Engineer: The target is 8-amino-7-oxononanoate synthase from Cytophagia, possibly just one domain of it: MSKIQQYLVDQLEIRRKDGLLRSLQHVDHFIDFCSNDYLGLAKNQELNQLITKDFENWLAQNNGQIPINGATGSRLISGNNSLVENFEIACAQIHHAEAALLFGSGFEANLGLLSSISQADHIVFCDQLLHASIIDGIRLGKGKKVIFKHNDWEALSTELAKYPHQTKWVVVESIYSMDGDQAPLQKYIELKQLYDFELIVDEAHSGGVHGFKGAGLVQELGLVEQVFARVITFGKAWGNAGAVVLGSQALRQYLINFARSFIYSTGPTPAHICALLTTLHFIQIQDELREKLKKNITFFQEHNSHPNWGKSQSAIQTFIVPGNQEVRRIAQVAQEKGFGLKPIVYPTVPKEEERIRITLSALTQQKDMLDLIQLLESNI

The starting design is a 63-residue minibinder: MDFFSEFFALMTLLAGIKDISETMKKLMKYYERFREDGGQSFSPEEKEDALRLARELVEKYYR

A model of the two together, with the target as the first chain:
């Protein structure tokens, strides 16, 4: 074995000993409590049939002007067309934004947005529990990162006061993937009365689920005009892939010129854009699925009793199990009983706050929720 | 493919809107045909009319 191969093996062994080694697993045989398919759309047969029909209809109308398989270049070179632009226009209007720019994933959207908007003399205030894609974007940007305690608007106010003359960005999630709780968005907007900053909100966990026609939590609260940019991913409630950055026309034009994850990525396929258009249409009228999800959340909360359950009002529920090894042990026990779930370990969350992360969906069965609750509560 | 993508995007904006006007009734007949064949059966005049009606209603509800 070469010295480089031995180095790789040694690094993997360190992670194994620390309980941090990752592996890819097949999860299709589990009862799903780990995916972010909040409305069950990834498995929705009606939606799949509509996607197929709409794409076949698009193919029948295509006169050879737009490639039918892959874009074979970035949108700046050869991958831009009326199909993707019409999607962006409709998506922006449904979400009450002036403009939208499509990225290949939520990771690429966050990376492109956050690495490009700040300059060396800008300050970027980050909630402690921000998703890794957001942190990576900020790290690649030029601005100074200042972390504030999770959802602590008073701590944020103190930090903002230290930088009265600098351009300031505040970055939060509307619903956090770790705790399932909401950001105090109204409190952050109230801080704009005292401090000059712009708010950026990742809505990965609220898009499709919250708001009128599923337009997200920022729209639900009537705050769209006061938020600089929003990120909606299509890889969760939408049951698909891709993401948009929503904001002003100026922001859209800025990202086209400065966001490297947009500039250097191959453009979207027509099949993907057609699927997103069909899904945009479909998800708007799914109030019944959104209500079914709300009923499942209420049922789950009414039937758990252990103090280690978090206080989330969202589809994301947490069961605190301190210690990386102990949370992995309990996750393994649940998996052996057929439950698909994942432990979240230090350093992703603070020490003593390791947890089992549960995701509920419109498809979640009451019996499975009861069985899981009993299993977790009896093994702690 | 300007017609397909524009018309579909406009009809997506109108999804779930309850409107009993003659404009909406005529537009929904175009939309039913569109969902069947993507607009292959539309004459150029029908494509122009469908887009005009769709834009009129979108302006009504998104203004």
């Amino acid at each position: 074995m070469s010295k480089i191969q031995q180095y790789l093996v040694d690094q993997l062994e360190i992670r194994r000993k620390d309980g941090l080694l990752r592996s890819l697993q097949h999860v299709d045989h589990f009862i799903d409590f780990c995916s972010n398919d909040y409305l069950g759309l990834a498995k929705n047969q009606e939606l799949n049939q509509l996607i197929t029909k709409d794409f076949e209809n698009w193919l029948a109308q295509n006169n050879g002007q737009i490639p039918i398989n892959g874009a074979t270049g970035s949108r700046l070179i050869s991958g831009n067309n009326s199909l993707v632009e019409n999607f962006e226009i409709a998506c922006a209007q449904i979400h009450h934004a002036e403009a939208a720019l499509l990225f290949g994933s939520g990771f690429e959207a966050n990376l492109g947005l956050l690495s490009s908007i700040s300059q060396a003399d800008h300050i970027v205030f980050c909630d402690q529990l921000l998703h890794a894609s957001i942190i990576d974007g900020i790290r690649l940007g030029k601005g100074k990162k200042v972390i504030f305690k999770h959802n602590d608007w008073e701590a944020l106010s103190t930090e903002l006061a230290k930088y009265p003359h600098q351009t300031k960005w505040v970055v939060v999630e509307s619903i956090y993937s770790m705790d399932g709780d909401q950001a105090p968005l109204q409190k952050y907007i109230e801080l704009k009365q005292l401090y000059d900053f712009e708010l950026i909100v990742d809505e990965a966990h609220s898009g499709g689920v919250h708001g009128f026609k599923g337009a997200g939590l920022v729209q639900e609260l009537g705050l769209v005009e006061q938020v600089f940019a929003r990120v909606i991913t299509f890889g969760k409630a939408w049951g698909n892939a891709g993401a948009v950055v929503l904001g002003s026309q100026a922001l859209r034009q800025y990202l086209i010129n400065f966001a490297r994850s947009f500039i250097y990525s191959t453009g979207p396929t027509p099949a993907h854009i057609c699927a997103l258009l069909t899904t945009l249409h479909f998800i708007q009228i799914q109030d019944e699925l959104r209500e079914k999800l709300k009923k499942n959340i209420t049922f789950f909360q009414e039937h758990n009793s252990h103090p280690n359950w978090g206080k989330s009002q969202s589809a994301i529920q947490t069961f605190i199990v301190p210690g990386n090894q102990e949370v992995r042990r309990i996750a393994q026990v649940a998996q052996e009983k057929g439950f698909g779930l994942k432990p979240i370990v230090y350093p992703t969350v603070p020490k003593e706050e390791e947890r089992i992360r549960i995701t509920l969906s419109a498809l979640t069965q009451q019996k499975d929720m009861l069985d899981l609750i009993q299993l977790l509560e009896s093994n702690i | 493919m300007d017609f397909f993508s524009e018309f579909f995007a406009l009809m997506t904006l109108l999804a779930g809107i309850k409107d009993i006007s003659e404009t909406m009734k005529k537009l929904m007949k175009y939309y039913e045909r569109f969902r069947e064949d993507g607009g292959q059966s539309f004459s150029p005049e029908e494509k122009e009319d469908a887009l005009r009606l769709a834009r009129e209603l979108v302006e009504k509800y998104y203004r």

How does it sit?

Analyst: Its first helix lies across a mostly helical patch of the target. Along that helix, Phe4 rests on target Asn57 and Trp58, Phe8 on Asp54, Leu277 and Thr278, Thr12 on Leu280 and His281, and Leu13 on Ala90, Gln93 and Ile94. From the second helix, Arg35 forms a salt bridge with target Asp54, and Tyr31 hydrogen-bonds to target His281. Every structure and effect here is computed, with none measured.

Engineer: What happens with F8Q, M28K and Y62R together?

Analyst: This mutant comes out behind in the prediction, so the starting design remains the template. Gln8 only grazes target Asp54 and His281, giving up the ring's packing. Arg62 loses the tyrosine's contact with target Gln93, and binder Tyr31 loses its hydrogen bond. Position 28 has no stable contact either way. Lost aromatic packing is a plausible cause, but the edits cannot be separated.

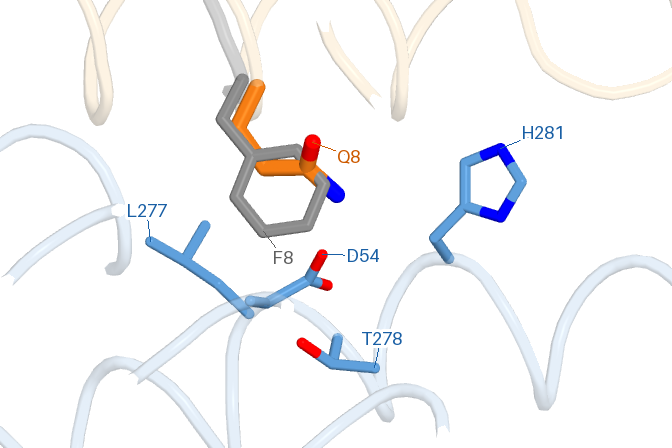
F8Q beside target Asp54, Leu277, Thr278 and His281, with the old side chain gray, the new one orange and target residues blue. In every panel, a dashed line is a polar contact in that particular model; the text counts only contacts that most of the models share.

Engineer: And F8L with I17V and E36R?

Analyst: The modelled interface deteriorates, and the template stays. Leu8 is still hydrophobic, but it packs only against target Leu277, where phenylalanine also reaches Asp54 and Thr278. Val17 loses a faint touch on target Lys213. Arg36 keeps the backbone hydrogen bond to target Lys53, though binder Arg35 loses its own to Asn57. Leucine may be too small, but the other edits could contribute.

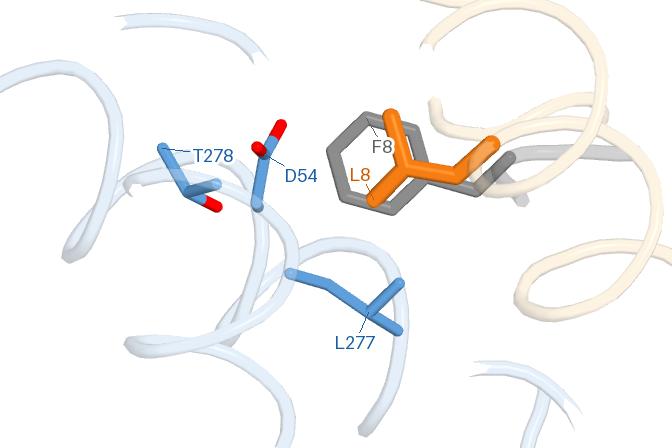
F8L with target Asp54, Leu277 and Thr278.

Engineer: What about F8N alone?

Analyst: It is predicted to bind far worse and is dropped. The model cannot place the binder reliably, so there are no new contacts to read. As a lone edit, it does implicate position 8: a short polar amide probably cannot replace a broad ring against target Leu277 and its neighbours.

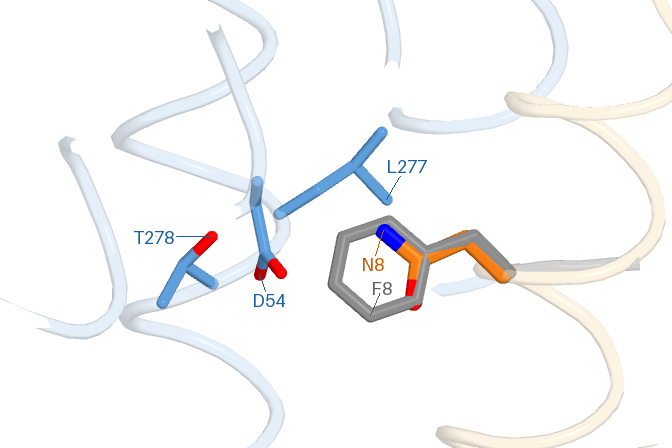
F8N with target Asp54, Leu277 and Thr278.

Engineer: How does L13S do?

Analyst: It comes out ahead in the prediction and becomes the template. Leucine's packing on target Ala90, Gln93 and Ile94 gives way to a hydrogen bond from Ser13 to Gln93. Elsewhere, binder Asp2 settles against target Ser82, while binder Ser5 loses a hydrogen bond to target Asn86. A small hydroxyl may suit the glutamine's polar amide better than a bulky hydrocarbon does.

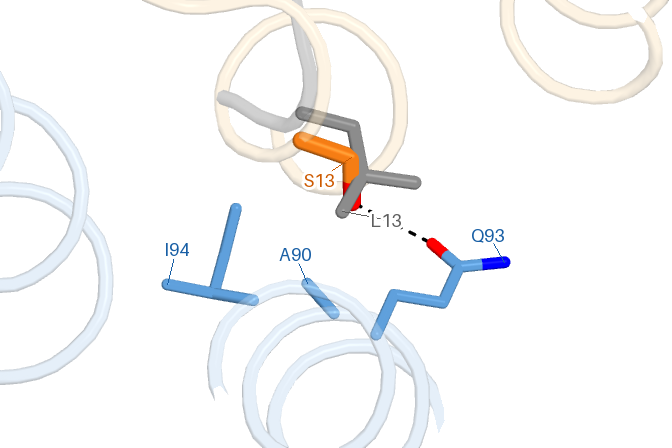
L13S with target Ala90, Gln93 and Ile94.

Engineer: What do D2N, F34Y and D37N do together?

Analyst: The mutant falls far behind in the prediction, so none of them is kept. In the template, Asp2 hydrogen-bonds to target Ser82, while Phe34 and Asp37 only brush the target around Asn57. The edits remove negative charge and add a hydroxyl, but with no dependable placement of the binder, the cause stays open.

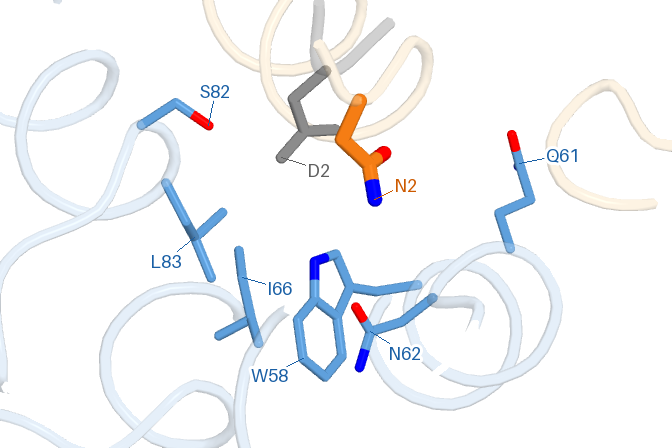
D2N with target Trp58, Gln61, Asn62, Ile66, Ser82 and Leu83.

Engineer: And A9R?

Analyst: Predicted binding is about the same, and the template keeps Ala9. Alanine simply rests on target Asn86. Arginine adds a hydrogen bond to it and extends over target Ile89 and Ala90. The cost of ordering a long, flexible side chain may offset those contacts.

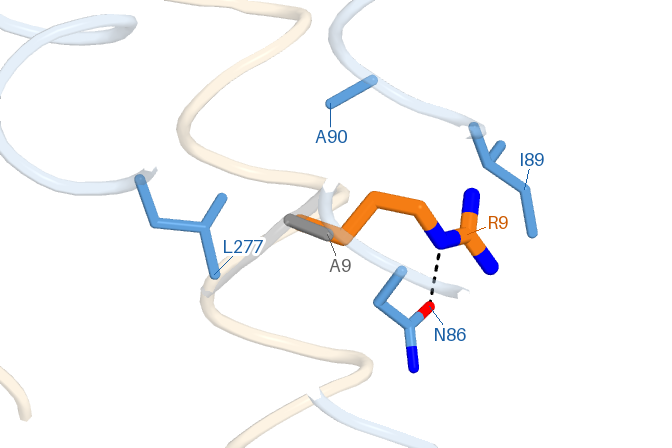
A9R with target Asn86, Ile89, Ala90 and Leu277.

Engineer: What does S5I do?

Analyst: It is predicted to bind worse, so Ser5 stays. Isoleucine retains serine's packing on target Leu83 and Asn86 and adds Ser82, but binder Asp2 stops packing against that same Ser82. The branched side chain may crowd this partly polar corner.

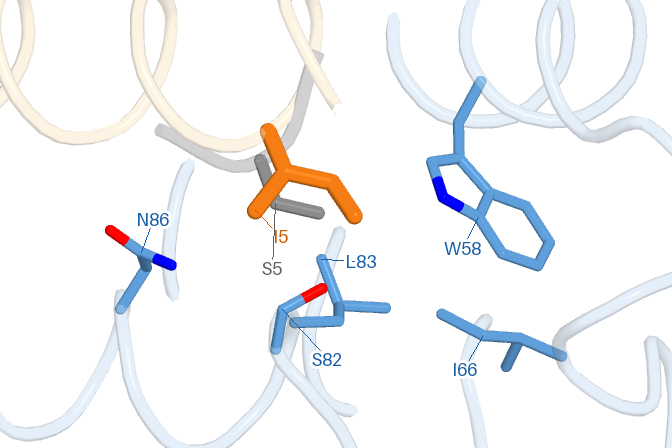
S5I with target Trp58, Ile66, Ser82, Leu83 and Asn86.

Engineer: How about T12V?

Analyst: The modelled interface improves, and Val12 joins Ser13 in the template. Valine has nearly threonine's shape, with a methyl in place of the hydroxyl. It keeps the packing on target Leu280 and His281 and the backbone hydrogen bond to Gln284, and it also reaches Leu277. Binder Ser5 gains contact with target Ser82 too. A fully nonpolar side chain likely fits better beside those leucines.

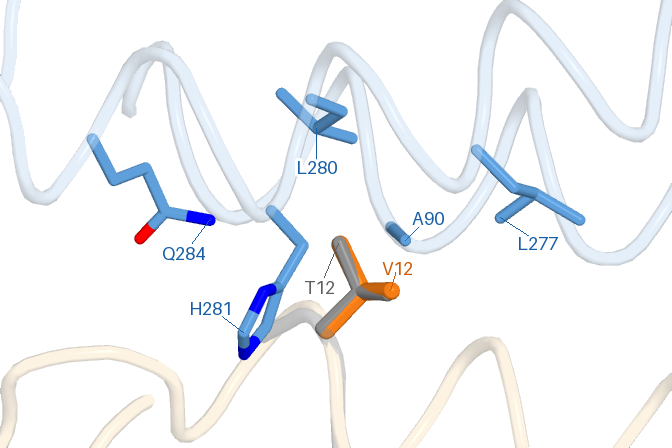
T12V with target Ala90, Leu277, Leu280, His281 and Gln284.

Engineer: What happens with S13I, Y31R and V58T?

Analyst: That combination is predicted to bind worse, leaving the template unchanged. Ile13 trades the hydrogen bond to target Gln93 for packing on Ala90 and Gln93. Arg31 hydrogen-bonds to target His281, which Tyr31 only grazes in this template, and position 58 stays marginal beside target Gln93. Binder Ser5 also gains hydrogen bonds, to target Ser82 and Leu83. The result fits a preference for serine over hydrophobic bulk at 13, without isolating it.

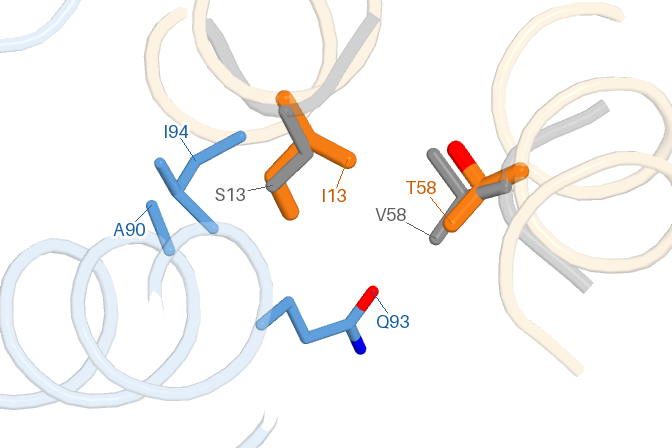
S13I and V58T with target Ala90, Gln93 and Ile94.

Engineer: And M28E alone?

Analyst: It comes out roughly level in the prediction and is not carried forward. Neither methionine nor glutamate holds a contact with the target, which probably explains the indifference. A new backbone hydrogen bond from binder Gly16 to target Lys213 brings no clear benefit.

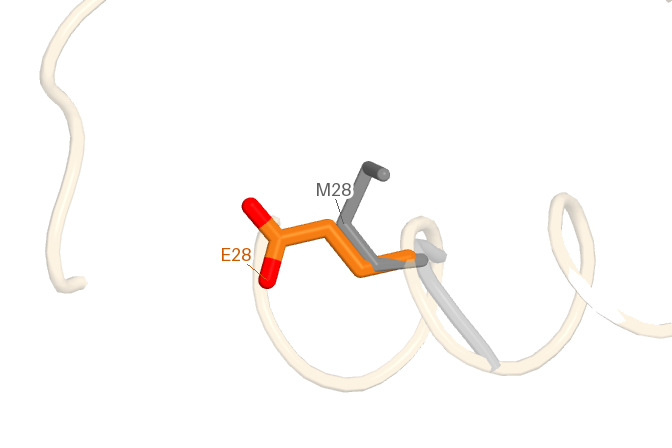
M28E, with no target residue close enough to be drawn.

Engineer: What about Y31T?

Analyst: The modelled interface is essentially as good as before, and the template keeps Tyr31. Threonine loses the ring's light touch on target His281, which suggests that touch contributes little.

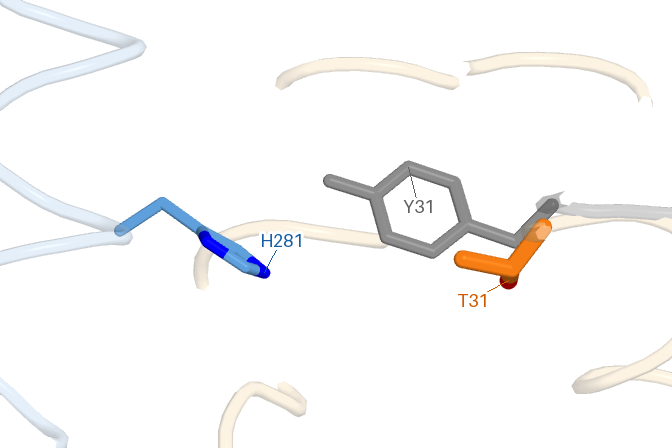
Y31T with target His281.

Engineer: How do I20E, Y31F and Q40A fare together?

Analyst: This mutant is predicted to bind better, and all three edits enter the template. Phe31 packs against target His281 where tyrosine only skims it. Position 20 has no lasting target contact before or after, and Ala40 stays marginal near target Gln61. Packing also appears between binder Ser5 and target Asn86, binder Phe8 and target Thr278, and binder Ala15 and target Gln284. Losing the hydroxyl may let the ring sit closer, but no mutant tests Y31F alone.

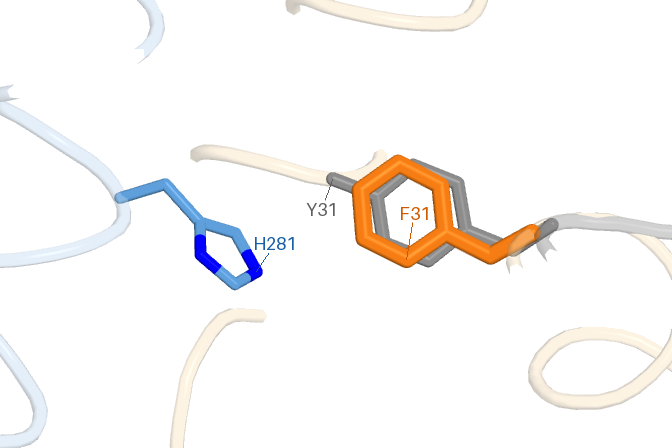
Y31F with target His281.

Engineer: And D2F, S13F and G38S?

Analyst: The modelled interface deteriorates sharply, and the template stands. No trustworthy binding position emerges. The phenylalanines replace side chains that hydrogen-bond to target Ser82 and Gln93, while Ser38 replaces a flexible loop glycine near target Asn57 and Gln61. Any of these could be responsible.

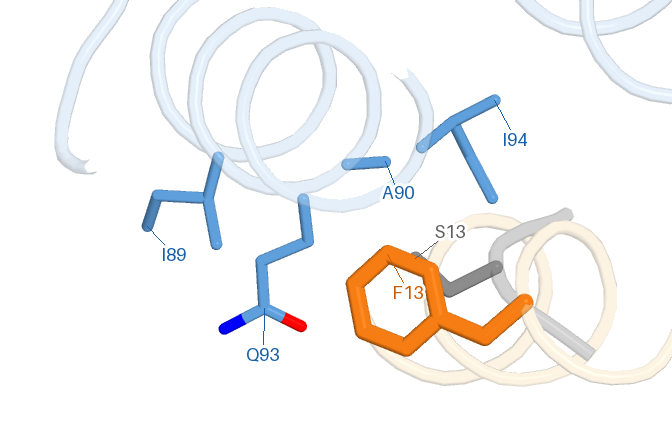
S13F with target Ile89, Ala90, Gln93 and Ile94.

Engineer: Which design is best overall?

Analyst: The one carrying T12V, L13S, I20E, Y31F and Q40A, which has a confidently modelled interface and is predicted to bind far better than the start: MDFFSEFFALMVSLAGIKDESETMKKLMKYFERFREDGGASFSPEEKEDALRLARELVEKYYR

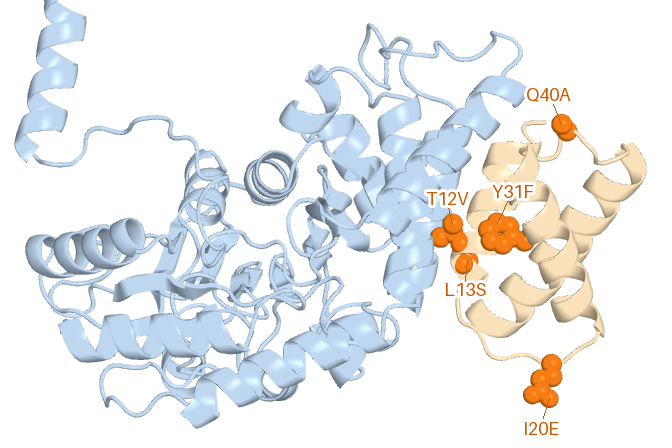
The whole final complex, with the target pale blue, the binder pale orange and side chains that differ from the start as orange spheres.

Engineer: So what does this target want from a binder?

Analyst: The predictions favor a first helix that matches a mixed surface residue by residue. That means a broad aromatic ring at binder position 8 against target Asp54, Leu277 and Thr278, a compact nonpolar valine at 12 beside target Leu277 and Leu280, and a small hydrogen-bonding serine at 13 facing target Gln93. Serine is also preferred to isoleucine at 5.

Binder Phe31 on target His281 and binder Asp2 on target Ser82 look useful, though that evidence comes from combined edits. Binder Phe4 on target Trp58 and the salt bridge from binder Arg35 to target Asp54 are present in both the starting and final designs, but are untested.

The predictions argue against small or polar replacements at 8 and hydrophobic bulk at 5 or 13. Arginine at 9 and glutamate at 28 offer no clear gain, so added contacts alone do not make a better modelled interface.